Biochemist: An exposed tryptophan marks this site on the strands of GldH, a gliding motility lipoprotein from Chitinophagaceae.

The target sequence is: MKKIILFALLAMALLQACKRIDVYEKLAFFPKHEWVNTHQPAFTFEITDTAHPYQLFFVMRHSDAYRYRNIWLNIQVKDPDSTYNFTREFKLADGEKWLGTGMDDIYEHRIPFANGAHLLKKGDYTFTLSQIMREDTLGNVLNAGIRVEKVAPQQ

The starting minibinder, 89 residues long, is: MDIVEEVRKKLEEVSKELDFEFEVSFEEDDGEKYLVVNIRVSDKDFEEVNKKALKILAKISRKYGVNVRLLIFDKDTNLEEIEELFGYQ

How do they meet?

Structural biologist: Every structure and outcome here is a computed prediction about the interface, with nothing measured. The binder's Y34 and N67 rest against that tryptophan, W72. Its third strand pairs with the backbone of target T83, N85 and T87, while its own F86, on helix 3, nestles among target L56, V77, Y84, F86, F113 and F127.

Biochemist: What does the binder swap L71->R do on strand 3?

Structural biologist: Predicted affinity is lower, so the starting design remains the incumbent. Leucine and arginine both only graze target N85 and F86, and the contacts don't explain the drop.

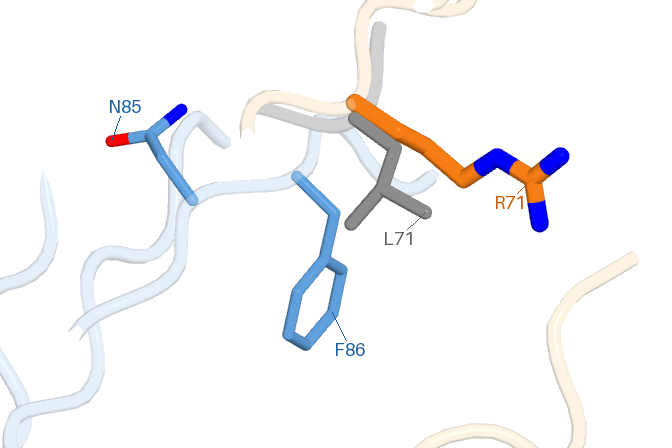
L71->R near target N85 and F86, with the old side chain gray, the new one orange and target residues blue. These views use one predicted model apiece and draw its polar contacts as dashes; the text follows the consensus of the predictions, so the two can differ.

Biochemist: And V68->I, on the same strand?

Structural biologist: Predicted affinity is essentially unchanged, and valine stays. Either residue hydrogen-bonds to target T87 through its backbone, and the extra methyl finds no partner.

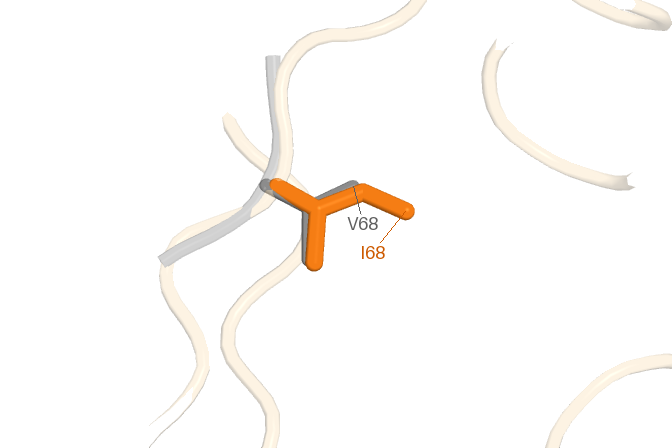
V68->I, with no target residue near enough to draw.

Biochemist: What about V66->A + D74->P, in a loop and strand 3?

Structural biologist: That variant is a poorer predicted binder and is dropped. A66 gains a backbone hydrogen bond to target R134, and binder P74 and F73 lean on target Y84. However, positions 74 and 77 lose their hydrogen bonds to target T83. Proline lacks an amide hydrogen and restricts the backbone, which may distort the strand, but neither swap is isolated.

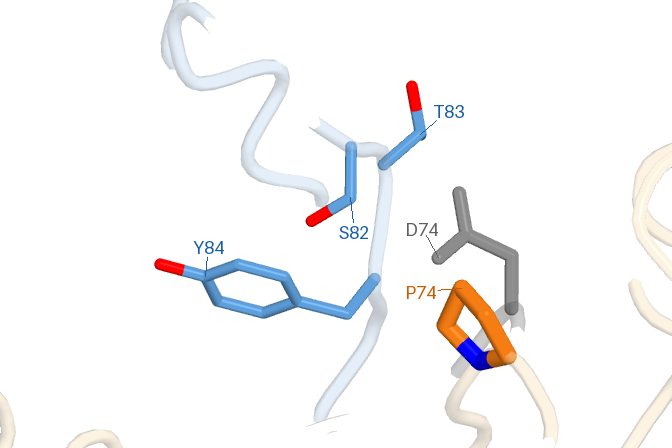
D74->P beside target S82, T83 and Y84.

Biochemist: How does I72->L + D74->L fare, both on strand 3?

Structural biologist: It is a comparable predicted binder, so the incumbent stands. L72 keeps the backbone pairing with target N85 and adds packing there, while binder F73 reaches target Y84. L74 touches target S82, but the hydrogen bonds from positions 74 and 77 to target T83 disappear. Gains and losses may cancel.

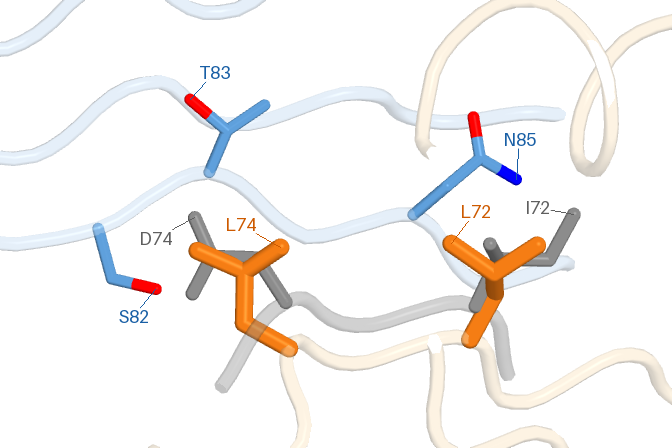
I72->L + D74->L with target S82, T83 and N85.

Biochemist: What happens with E32->R on strand 2?

Structural biologist: Predicted affinity is higher, and this becomes the incumbent. The glutamate has no stable partner, whereas arginine forms a salt bridge with target E89. Offering that acid a positive charge in place of a negative one probably accounts for the gain.

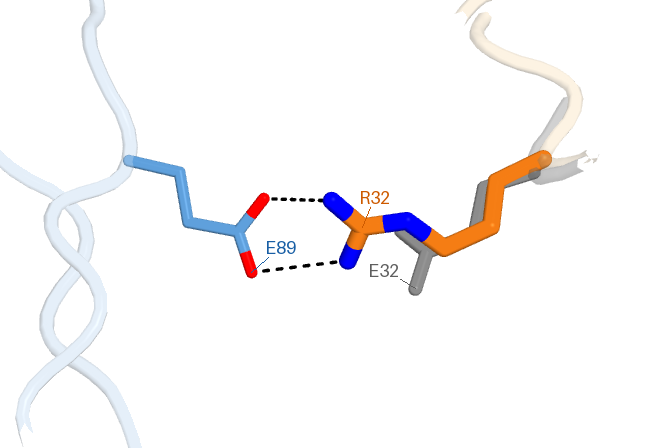
E32->R with target E89.

Biochemist: And D43->K + I72->V, on helix 2 and strand 3?

Structural biologist: The pair makes a better predicted binder, and both swaps carry forward. Lysine hydrogen-bonds to the backbone of target D81, where aspartate makes no lasting contact, and its charge may suit that acidic loop. Valine preserves the backbone pairing with target N85. Lysine makes the visible difference, but the credit can't be divided.

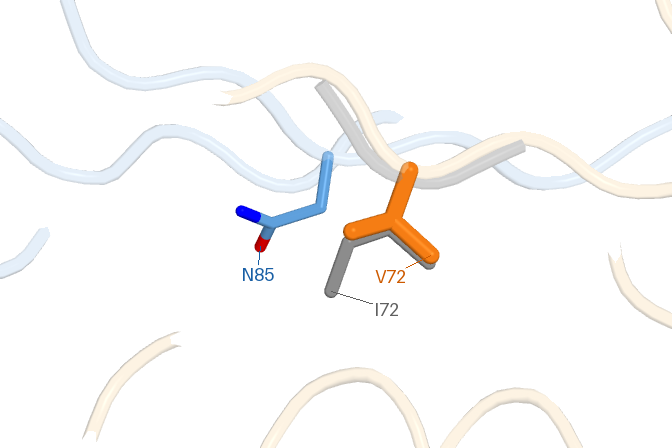
I72->V next to target N85.

Biochemist: Suppose the incumbent then takes R32->K + K43->D?

Structural biologist: Predicted affinity is lower, so R32 and K43 stay. The links to target E89 and D81 both vanish, as do hydrogen bonds from binder S61 and V66 to target R134, although binder F46 gains packing against target N85. K32 is still positive yet finds no steady partner, suggesting that the bridge depends on arginine's reach or shape.

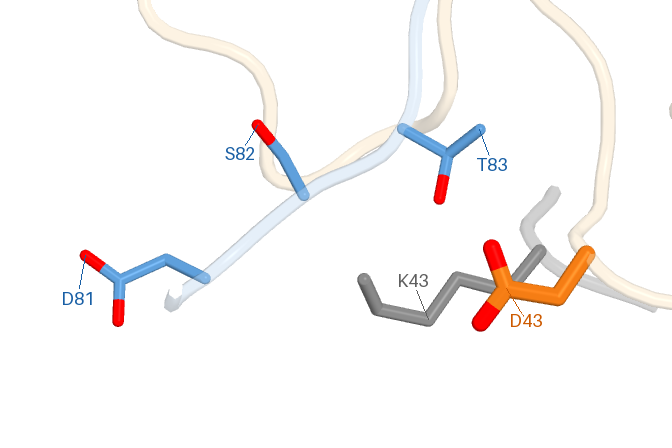
K43->D near target D81, S82 and T83.

Biochemist: What about V4->I in helix 1?

Structural biologist: The prediction hardly moves, and the swap is left behind. Neither side chain makes sustained contact with the target.

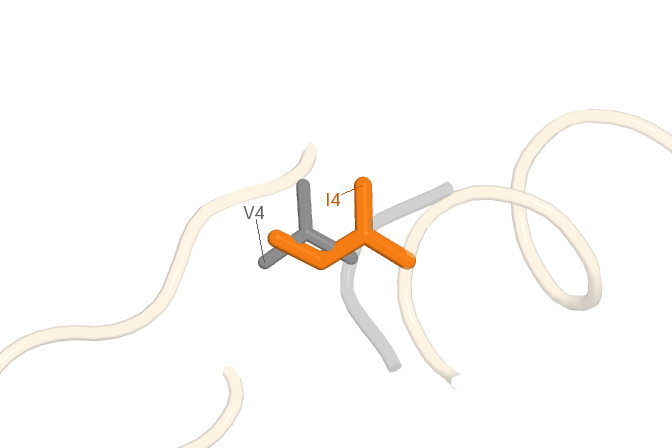
V4->I, with no target residue within drawing range.

Biochemist: And F73->R on strand 3?

Structural biologist: Predicted affinity stays level, so phenylalanine remains. Both residues merely brush target T83 and Y84, which may be why such different chemistry is tolerated.

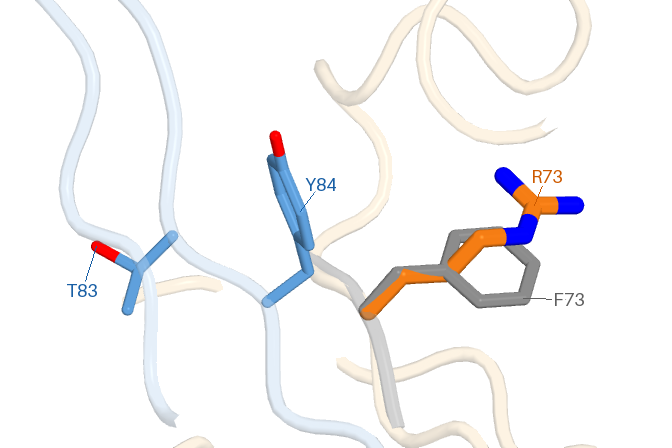
F73->R alongside target T83 and Y84.

Biochemist: What does Y88->L do, in the binder's tail?

Structural biologist: It gives a better predicted binder and the new incumbent. Leucine lies against target F86 as tyrosine does, and binder L85 now reaches target L56. Binder E81 loses an unfavorable approach to target D79, but also its salt bridge with target K121, and binder E84 loses its backbone hydrogen bond to target H118. The smaller side chain may let helix 3 settle more snugly onto the hydrophobic patch.

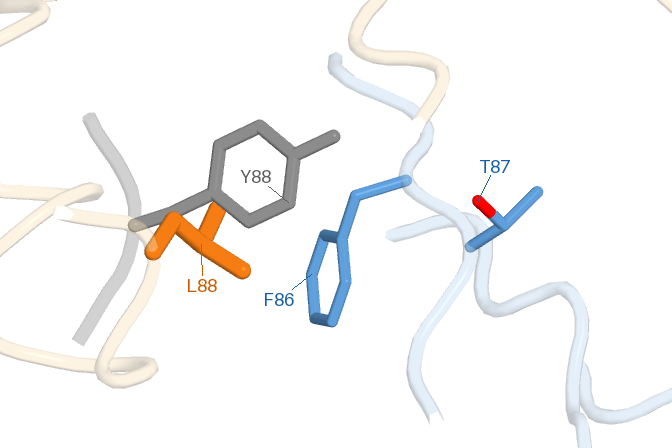
Y88->L with target F86 and T87.

Biochemist: How about E84->S, within that helix?

Structural biologist: There is no appreciable change in predicted affinity, and glutamate stays. Serine hydrogen-bonds to target H118 through backbone and side chain, where glutamate only skims target A114 and H118. Such bonds may do little more than replace bonds to water.

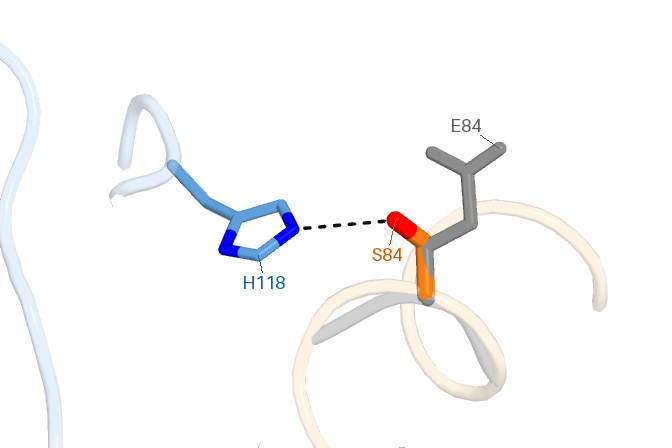
E84->S beside target H118.

Biochemist: And N67->I, in the loop before strand 3?

Structural biologist: As a predicted binder it roughly ties with the incumbent and isn't adopted. Both side chains sit against target W72, so greater hydrophobicity brings no evident benefit here.

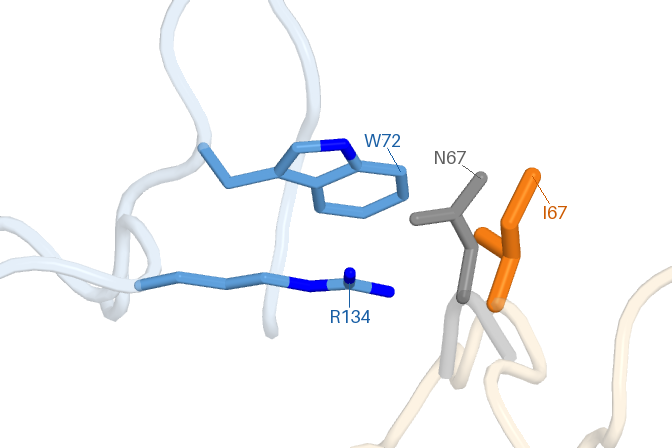
N67->I near target W72 and R134.

Biochemist: What comes of K43->L + N50->D on helix 2?

Structural biologist: Predicted affinity is far lower, and the variant is discarded. Leucine loses the hydrogen bond to target D81 and scarcely reaches target T83, while binder D74 loses its packing on T83. New contacts from binder E47 to target Q76 and binder R69 to target W72 don't compensate. D50 keeps asparagine's packing and hydrogen bond with target N85, but a charge in that close contact could be costly to strip of water. Either swap, or both, could be responsible.

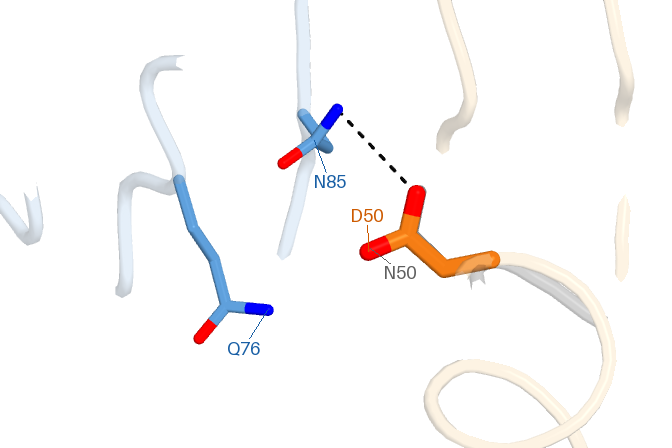
N50->D with target Q76 and N85.

Biochemist: What about L70->Y on strand 3?

Structural biologist: Predicted affinity is about the same, so leucine stays. Tyrosine retains the backbone bonds to target T87 and adds packing on it. Binder E47 and N50 also hydrogen-bond to target Q76, and binder R62 meets target R134, all without a clear payoff.

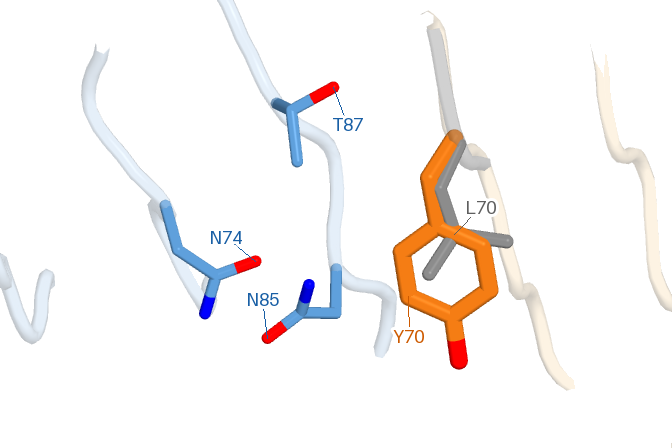
L70->Y among target N74, N85 and T87.

Biochemist: And K43->E + L70->R?

Structural biologist: This is a poorer predicted binder, and the incumbent holds. Glutamate loses the bond to target D81 and may be repelled by that acid. Arginine keeps the pairing with target T87, presses against it and hydrogen-bonds to target N74. But the binder shifts, parting its L54 from target N74 and its F86 from target V77. The swaps' effects can't be separated.

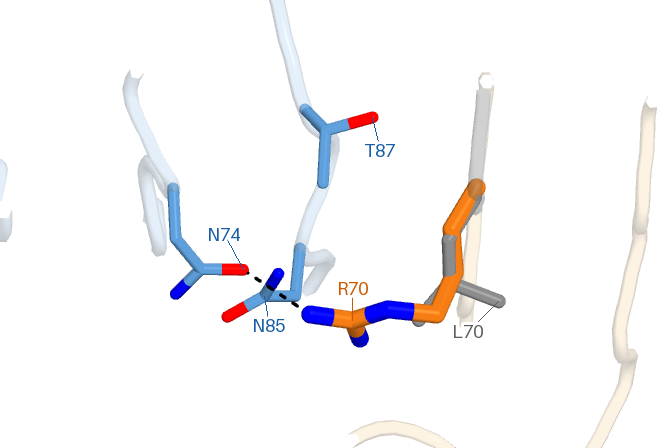
L70->R with target N74, N85 and T87.

Biochemist: What does D74->L do alone?

Structural biologist: It leaves predicted affinity much as it is, and aspartate is retained. Leucine still rests on target S82 and T83 but gives up the hydrogen bonds to T83. Binder K43 also lets go of target D81, and binder T77 of target Y84. New contacts from binder E47, R62 and R69 to target Q76, R134 and W72, respectively, may compensate. So lost hydrogen bonds alone probably don't explain the earlier drops involving positions 74 and 43.

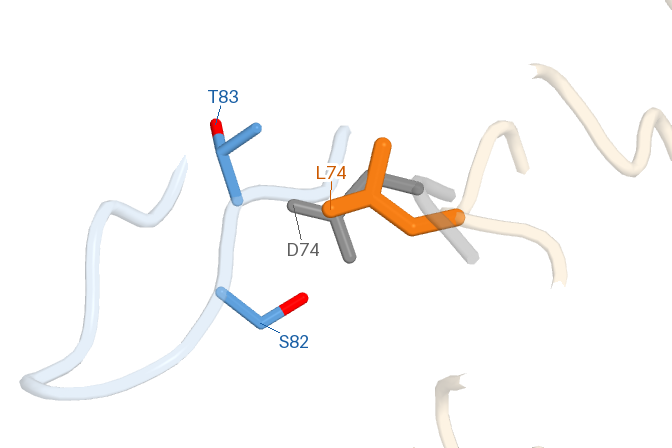
D74->L beside target S82 and T83.

Biochemist: Which design comes out best overall?

Structural biologist: The one carrying E32->R + D43->K + I72->V + Y88->L, a far better predicted binder than the start, with a confidently modelled interface.

Its sequence is: MDIVEEVRKKLEEVSKELDFEFEVSFEEDDGRKYLVVNIRVSKKDFEEVNKKALKILAKISRKYGVNVRLLVFDKDTNLEEIEELFGLQ

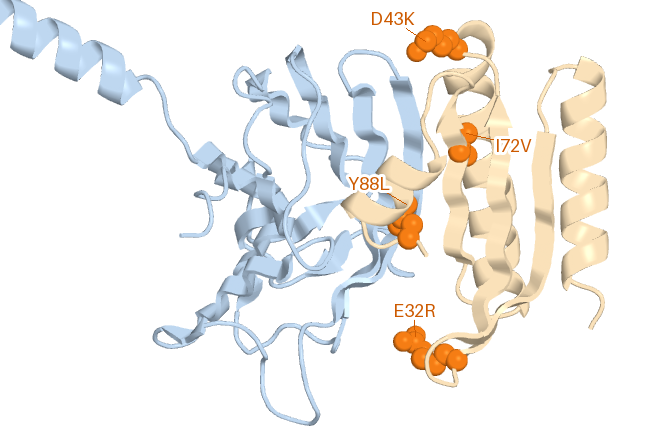
The whole final complex, with the target pale blue, the binder pale orange and side chains that differ from the start as orange spheres.

Biochemist: So what does this target want from a binder?

Structural biologist: The predictions favor a strand whose positions 70, 72 and 74 pair with target T87, N85 and T83, with some freedom in side chains. They favor hydrophobic binder residues at 82, 85, 86 and 88 over the patch around target L56, Y84 and F86, with phenylalanine central and leucine preferred to tyrosine at 88. Binder Y34 covers target W72, binder F46 lies on target T83 and Y84, and a neutral amide at 50 meets target N85.

At the edges, they favor arginine at 32 facing target E89 and, on evidence from paired swaps only, lysine at 43 near target D81. They disfavor arginine at 71 and, with the same caution about pairs, proline at 74, aspartate at 50, arginine at 70, and an acid or leucine at 43.